User: The lone histidine of an AlpA family transcriptional regulator from Betaproteobacteria sits on a helix, in the site facing an antibody Fv. How do the two proteins meet?

Target: MSKGIFIPATLPLTGKSRWSTIQKYSPVSRETFRKLSLKGRAPRPERMGIRCTYYDNQELHRWLKDPANYQSN

Starting Fv: VH: QVQLVQSGAEVKKPGASVKVSCKASGYTFTDNAINWVRQATGQGLEWMGGMKPNSGLTGYAQKFQGRVTMTTNTAISTAYMELSSLRSEDTAVYYCVRIGYILDGGRLFFRADPWGQGTLVTVSS VL: QSVLTQPPSASGTPGQRVTISCSGSSSNIGSYSVSWYQQLPGTAPKLLIYSNNKRPSGVPDRFSGSKSGTSASLAIGGLQSEDEADYYCAAYIYSGNLLLVFGGGTRLTVL

Computed backbone of the complex, before any changes:
Amino acid sequence: MSKGIFIPATLPLTGKSRWSTIQKYSPVSRETFRKLSLKGRAPRPERMGIRCTYYDNQELHRWLKDPANYQSN
Amino acid sequence: QVQLVQSGAEVKKPGASVKVSCKASGYTFTDNAINWVRQATGQGLEWMGGMKPNSGLTGYAQKFQGRVTMTTNTAISTAYMELSSLRSEDTAVYYCVRIGYILDGGRLFFRADPWGQGTLVTVSS
Amino acid sequence: QSVLTQPPSASGTPGQRVTISCSGSSSNIGSYSVSWYQQLPGTAPKLLIYSNNKRPSGVPDRFSGSKSGTSASLAIGGLQSEDEADYYCAAYIYSGNLLLVFGGGTRLTVL
């Protein structure tokens, strides 16, 4: 068992994140992310109330794992 | 063209520290992570860690945790790797490499390109 | 000791097709993209293949990559003397951040 492997701080594994959190881990800009999301190549936005846009953390991890082949549901 | 240009060779004694620089040009420096990889003479490539300039987020291989620090100066598009408490087995060529994504047909593809030219660090008593 | 296993050497004659294997596990090659690097003597590594089978601009089409299960392969067709180099496979592992894991390298000799 590899106990001492250091994994840096990461995007939360569950729940939802706003872009302010996603930005730290995203390989692309907000605008590029938004465009990819509209095309189904990055996670879909979820509206929480009138002004809040969130993204599912499990979908974000799925996207970051293999962005070339990611397809949203 | 995208280039990574590293600082020159260093000779150090055991117990000292070394700080290698990697100046990027030809792209927006804060868009992509910089990783560091070393290669002892006649040996393979060994990943040391990486840093995202836009967030300061770092990740280090366990072997180097506590001895390595990766930083940037975004004003001059330069990444740094500092390795402390040097030992003779740290003698190696140290490379920086850009880690990023490209868009091709609306898809993102991960690439480690380009590499810096390498910096020889020799540790001898 | 490398996480990814490559044969330490390979050889061929000009014009032949040579393959270099890279064996891993479900936790790396089985789940993540593979890349390949050429290192000519005295030089920095150069990207040959990314995302399992894609070539960057300027890499000849006689270089090809493939992946099946937990193994990857680099094929070099029409072998040339300038192909004599060290070849490394690598996997990009996502575990909240990207980690780069290398194979041990294969020294290709052109006879």

Advisor: All structures and binding outcomes here are computed predictions, with nothing measured in an assay. H: and L: mark the antibody's heavy and light chains, unprefixed residues are the target's, and numbering is sequential along each chain.

That histidine, H61, hydrogen bonds with L:Y94, which also rests against L64 and K65. CDR-H2 covers K24 and Y25, CDR-H3 reaches V28, L36, R41, P67 and A68, and the heavy framework meets G4 to F6. This design is the initial reference, and each step mutates the reference current at that point.

User: What happens to binding in the H:D31→W variant?

Advisor: It is predicted to go up, so this becomes the reference. The CDR-H1 aspartate only grazes P27, whereas tryptophan lies against V28 and S29. The pose shifts and H:L108 leaves L36, but the broad ring probably more than compensates by burying surface that a short, charged side chain cannot cover.

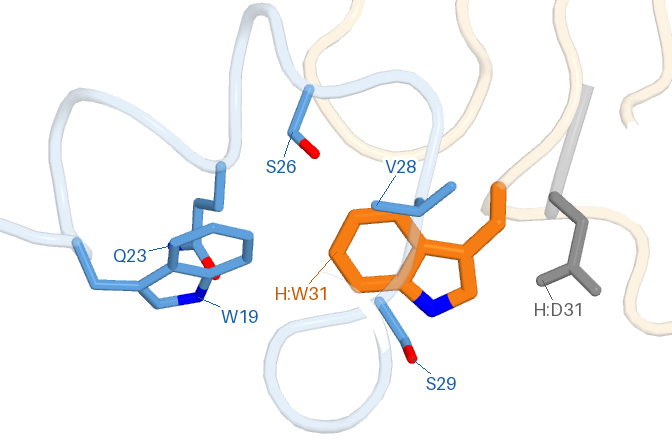
H:D31→W, with the old side chain gray, the new one orange, and target residues W19, Q23, S26, V28 and S29 blue. Throughout, dashed lines are the polar contacts of just the one model drawn; only those that persist from model to model count as bonds in the text.

User: In the model, does H:N54→D with L:Y94→S tighten or loosen the complex?

Advisor: It loosens the modelled complex, and the reference stays. In CDR-H2, H:N54 hydrogen bonds to the Q23 backbone, while in CDR-L3, L:Y94 engages H61, L64 and K65. Neither replacement holds a steady contact, and the pose moves, adding framework contacts along G4 to F6. Losing either the amide donor or the ring could be responsible.

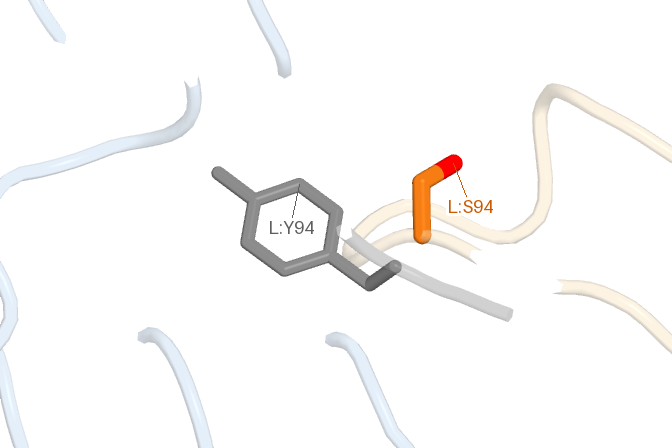
L:Y94→S, with the old binder overlaid on the new pose and no target residue near enough to draw.

User: Quick sanity check on H:Y101→D with H:R107→Q: gain, loss, or wash?

Advisor: A large predicted loss, so both CDR-H3 mutations are dropped. In the reference, H:Y101 rests on P27, and H:R107 lies against R41 and A68, bonding to the A68 backbone. The variant cannot be placed reliably, so its contacts are unknown. A carboxylate beside nonpolar P27 may be costly, but the mutations cannot be separated.

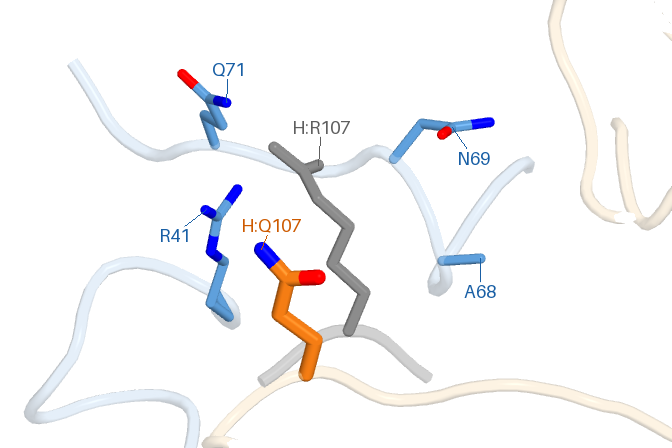
H:R107→Q beside R41, A68, N69 and Q71.

User: What happens to binding with L:Y94→F and L:G96→D?

Advisor: It is expected to go down, and the reference stands. Both sit in CDR-L3. Phenylalanine lacks the hydroxyl that bonds to H61, and aspartate adds charge where a flexible glycine skims A9 and T10. Without a trustworthy pose for the variant, the cause remains open.

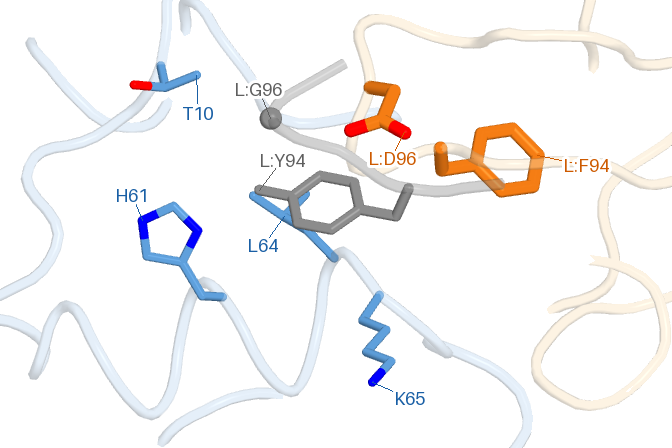
L:Y94→F and L:G96→D overlaid on the earlier pose, with T10, H61, L64 and K65.

User: Does H:F109→Y tighten or loosen the modelled complex?

Advisor: Neither; the prediction is about the same, and phenylalanine stays. Either ring at this CDR-H3 position leans on A68, and the added hydroxyl apparently finds nothing useful to do.

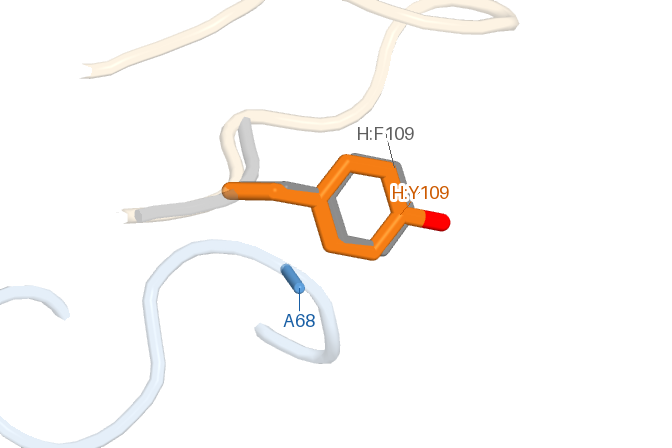
H:F109→Y next to A68.

User: H:L103→Y with H:F110→L: gain, loss, or wash?

Advisor: A computed loss, so neither is kept. Within CDR-H3, H:L103 lightly brushes T32 and L36, while H:F110 sits against P27 and P67. Aromatic faces pack well on prolines, so leucine may fit less well there, or the new tyrosine may crowd the helix. The variant's pose is too uncertain to say.

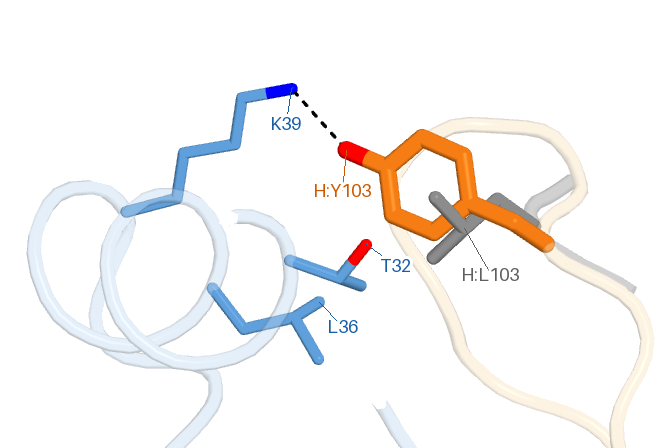
H:L103→Y near T32, L36 and K39.

User: What happens to binding with H:F110→Y and L:N97→L?

Advisor: It goes up in the prediction, and both mutations enter the reference. H:Y110 keeps the ring against P27 and P67 and adds a hydrogen bond to the L64 backbone. In CDR-L3, L:N97 only grazes A9, and leucine has no lasting contact.

Elsewhere, H:W31 gains Q23, H:W47 gains I5 and H:K52 gains K24, while L:Y94 loses its H61 bond and K65 contact. The new hydroxyl is a plausible cause of the gain, though this step does not isolate it.

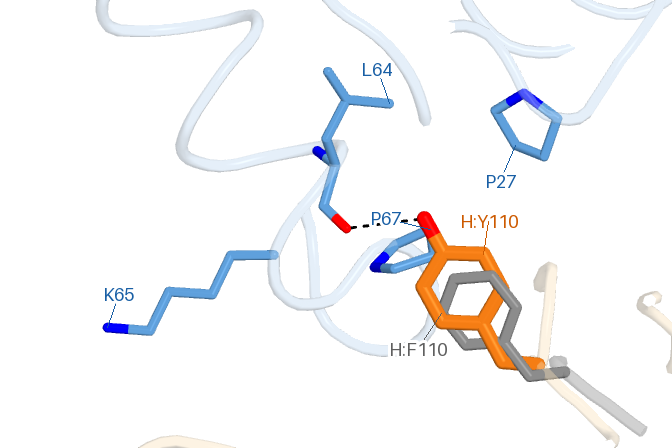
H:F110→Y among P27, L64, K65 and P67.

User: Does H:G106→K with L:L97→E tighten or loosen the complex?

Advisor: It loosens the modelled complex greatly, and both are discarded. The CDR-H3 glycine scarcely reaches L36 and R41, but lysine presses against K39 and R41, probably bringing like charges too close. The CDR-L3 glutamate, like the leucine, finds no stable partner. H:W31 also loses Q23, and H:W47 loses I5.

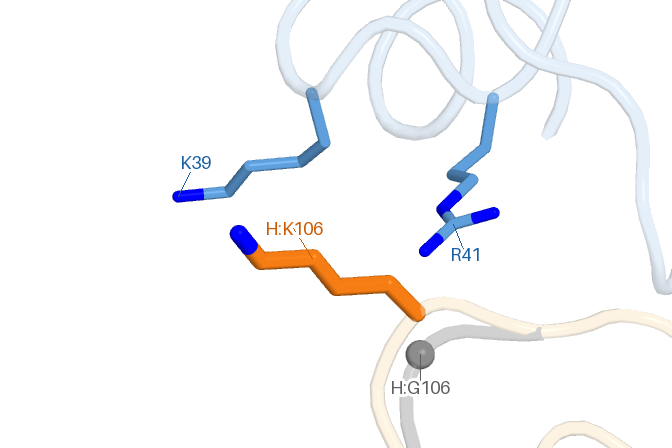
H:G106→K beside K39 and R41.

User: Quick check on H:T58→W: gain, loss, or wash?

Advisor: A predicted wash, leaving the reference unchanged. This CDR-H2 threonine hardly meets P8, whereas tryptophan settles against it. H:L57 picks up A9 and L:Y94 regains its H61 bond, while H:Y60 takes over from H:Q65 in packing against F6. Added contacts evidently need not improve a design.

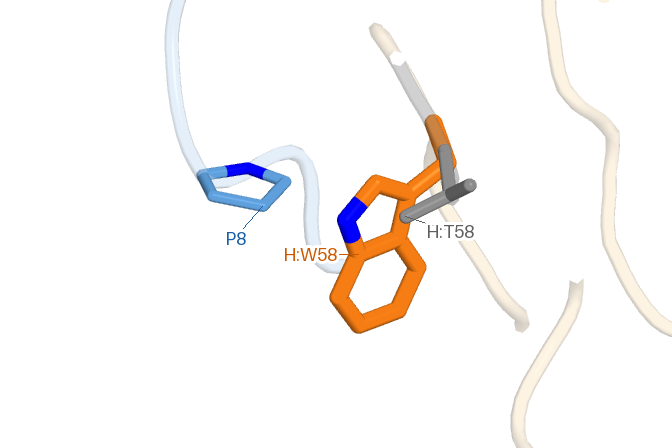
H:T58→W next to P8.

User: What happens to binding with H:L57→A and H:Y101→R?

Advisor: It is predicted to fall sharply, so neither carries forward. In CDR-H2, alanine gives up leucine's packing against Y25 and merely brushes A9. In CDR-H3, tyrosine covers P27 and V28; arginine keeps V28 and bonds to the P27 backbone. H:W31 loses Q23 too. Uncovering Y25 and putting charge on a nonpolar patch could each contribute.

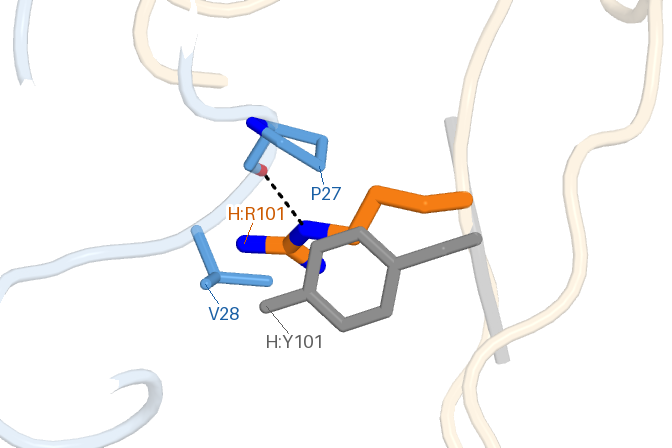
H:Y101→R beside P27 and V28.

User: In the model, does H:K52→Y tighten or loosen the complex?

Advisor: It loosens the computed complex, so lysine stays. From CDR-H2, H:K52 lies along K24 and Y25 and hydrogen bonds to the backbone of Q23 and S26. Tyrosine retains only the Y25 packing, and H:W31 slips off Q23. Backbone carbonyls near a helix end welcome a positive donor, which probably explains the preference.

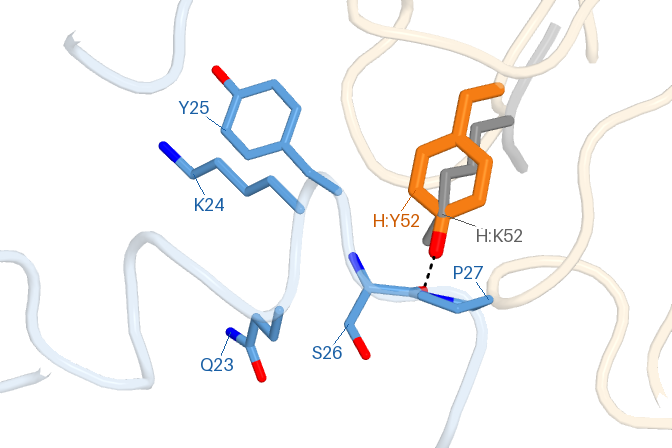
H:K52→Y with Q23, K24, Y25, S26 and P27.

User: H:N32→F: gain, loss, or wash?

Advisor: A loss in the model, and it is not kept. Both side chains at this CDR-H1 position only skim P27, but with phenylalanine the neighbouring H:W31 loses W19 and Q23. The extra bulk seems to disturb the tryptophan while offering little itself.

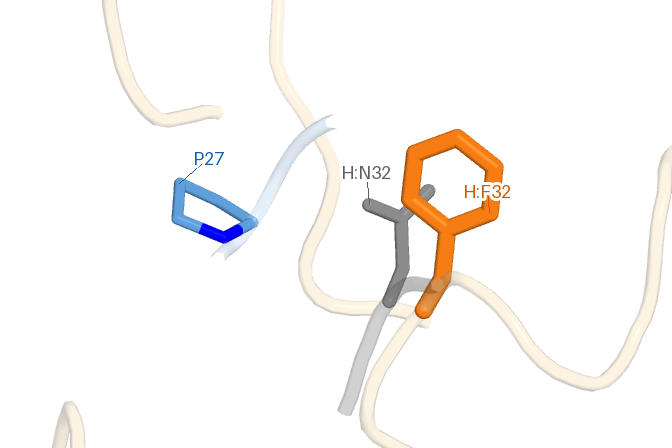
H:N32→F near P27.

User: What happens to binding with H:F109→L and L:Y94→E?

Advisor: It is expected to drop steeply, and the reference holds. In CDR-H3, leucine touches A68 just as phenylalanine does. In CDR-L3, glutamate abandons tyrosine's place against L64 for T10. Other contacts rearrange: L:S95 takes up L64, H:K52 loses K24 and L:L99 loses I5. A charged replacement for the ring beside L64 looks the likelier problem, but the paired mutations leave that unproven.

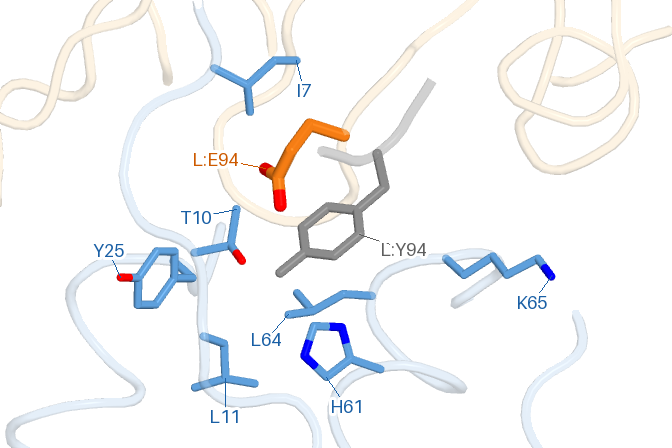
L:Y94→E with nearby residues including T10, H61, L64 and K65.

User: Does H:R107→K tighten or loosen the complex?

Advisor: Neither; the modelled binding is about unchanged, and arginine remains. Both CDR-H3 side chains lie against R41 despite sharing its charge. Lysine loses the A68 packing and the hydrogen bonds to N69 and the A68 backbone, which suggests that these add little.

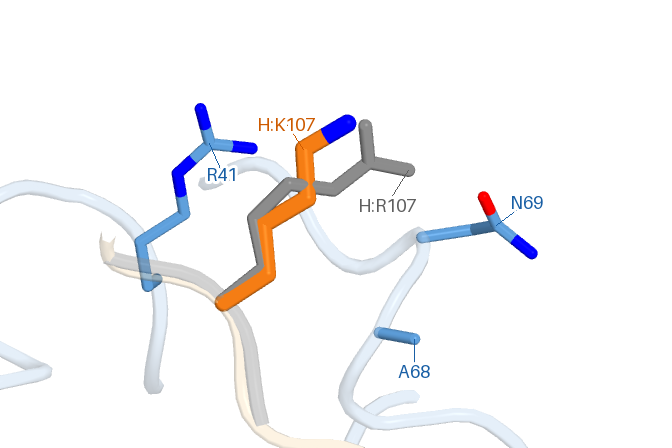
H:R107→K beside R41, A68 and N69.

User: Quick check on H:W31→D with H:Y110→F: gain, loss, or wash?

Advisor: A large computed loss, so these reversions are dropped. In CDR-H1, packing across W19, Q23, V28 and S29 shrinks to a faint touch on P27. In CDR-H3, phenylalanine keeps both prolines but cannot bond to the L64 backbone. H:N54 also loses its Q23 bond. This supports the value of the tryptophan and tyrosine together, without dividing the credit.

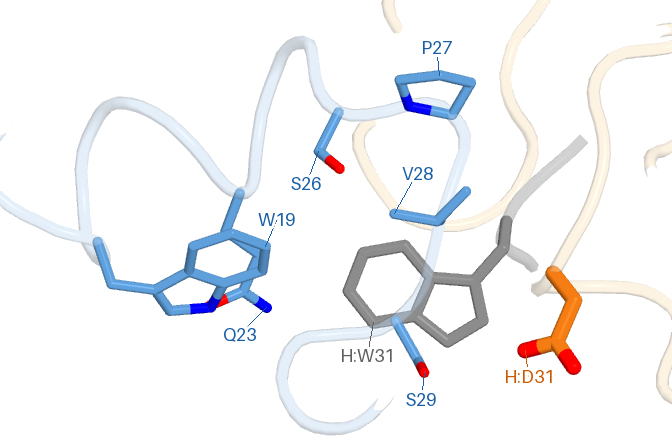
H:W31→D with W19, Q23, S26, P27, V28 and S29.

User: What happens to binding in the L:I93→E variant?

Advisor: It is predicted to go down, and isoleucine stays. This CDR-L3 residue has no consistent target contact, whereas glutamate forms a salt bridge with K3. L:Y94 gains K65, and H:W31 loses Q23. The contacts do not clearly explain the decline, though a salt bridge near a chain end may be worth little.

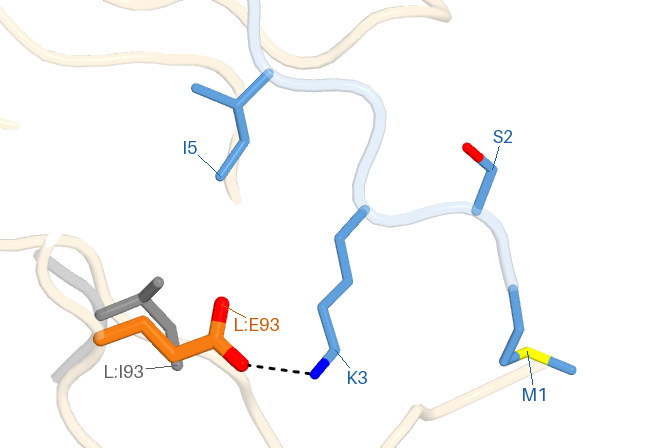
L:I93→E near M1, S2, K3 and I5.

User: Does H:N54→D with H:Y101→N tighten or loosen the complex?

Advisor: Neither, as far as the model shows, so the reference is retained. The CDR-H2 aspartate loses the Q23 backbone bond and just brushes Q23 and K24. The CDR-H3 asparagine trades packing against P27 and V28 for a P27 backbone bond, and H:W31 loses W19 and Q23. The new bond may offset these losses, or they may matter little.

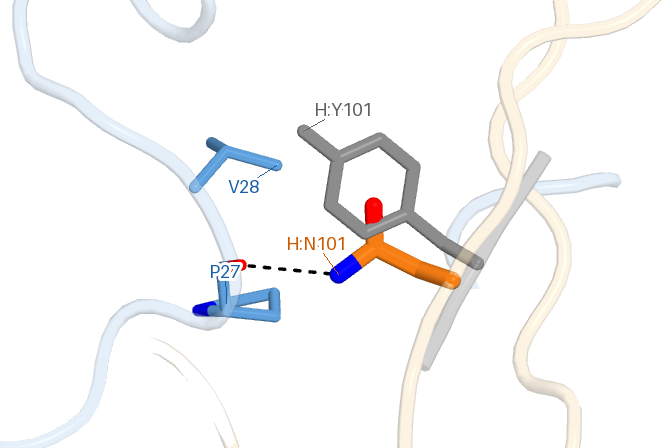
H:Y101→N beside P27 and V28.

User: H:T58→W with H:Y101→T: gain, loss, or wash?

Advisor: A predicted gain, and both join the reference. In CDR-H2, threonine grazes P8, and tryptophan here only skims F6, I7 and P8. In CDR-H3, the new threonine keeps P27 but releases V28. H:L57 gains A9, and L:Y94 recovers its H61 bond and K65 contact.

Since H:T58→W alone is a wash, the benefit probably comes from H:Y101→T or from the combination. A compact, neutral side chain may let the surrounding loops settle better.

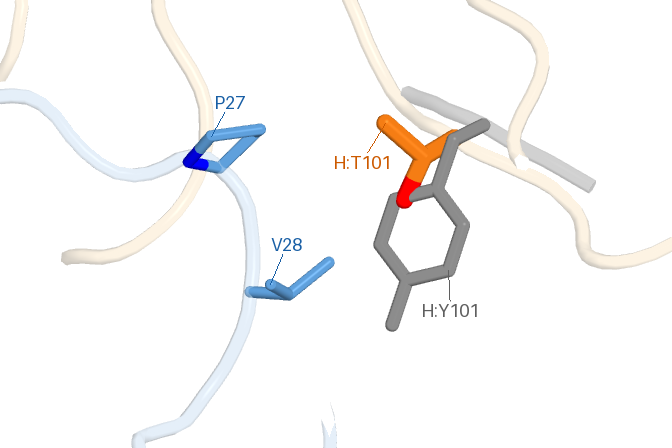
H:Y101→T beside P27 and V28.

User: Which design comes out best overall?

Advisor: The one from that step, carrying H:D31→W, H:T58→W, H:Y101→T, H:F110→Y and L:N97→L. Its predicted binding is far better than the starting design's, and its interface is modelled with confidence.

Final Fv: VH: QVQLVQSGAEVKKPGASVKVSCKASGYTFTWNAINWVRQATGQGLEWMGGMKPNSGLWGYAQKFQGRVTMTTNTAISTAYMELSSLRSEDTAVYYCVRIGTILDGGRLFYRADPWGQGTLVTVSS VL: QSVLTQPPSASGTPGQRVTISCSGSSSNIGSYSVSWYQQLPGTAPKLLIYSNNKRPSGVPDRFSGSKSGTSASLAIGGLQSEDEADYYCAAYIYSGLLLLVFGGGTRLTVL

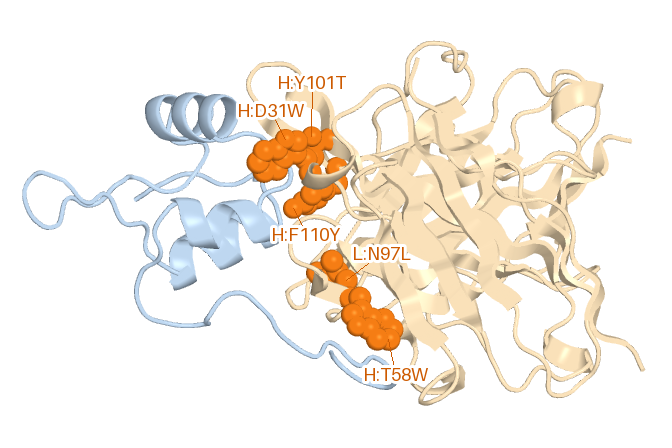
The whole final complex, with the target pale blue, the binder pale orange, and side chains that differ from the start as orange spheres.

User: What does this target want from a binder?

Advisor: The predictions favor aromatic packing combined with hydrogen bonds to the target's backbone. The clearest case is H:W31, spread across W19, Q23, V28 and S29. H:Y110 suits the space between P27 and P67, with a hydroxyl for the L64 backbone. H:K52 supplies a long, positive donor for the backbone around K24 and S26.

With less certainty, because the evidence comes from paired mutations, they favor leucine at H:57 against Y25, a small neutral residue at H:101 beside P27, and tyrosine at L:94 against L64. That tyrosine's bond to H61 appears in better and worse variants alike, so it is a poor guide alone. H:L108 against V28, L36 and P67, and the framework along G4 to F6, also form part of the interface, though no step mutates them. H:109 tolerates tyrosine, and H:107 tolerates lysine.

The predictions disfavor a bulky ring at H:32, tyrosine at H:52 and glutamate at L:93. Variants with charge at H:101 or L:94, or with lysine at H:106 facing K39 and R41, fare far worse, although each carries a second mutation. A new contact, even a salt bridge, is best judged alongside what it changes across the rest of the interface.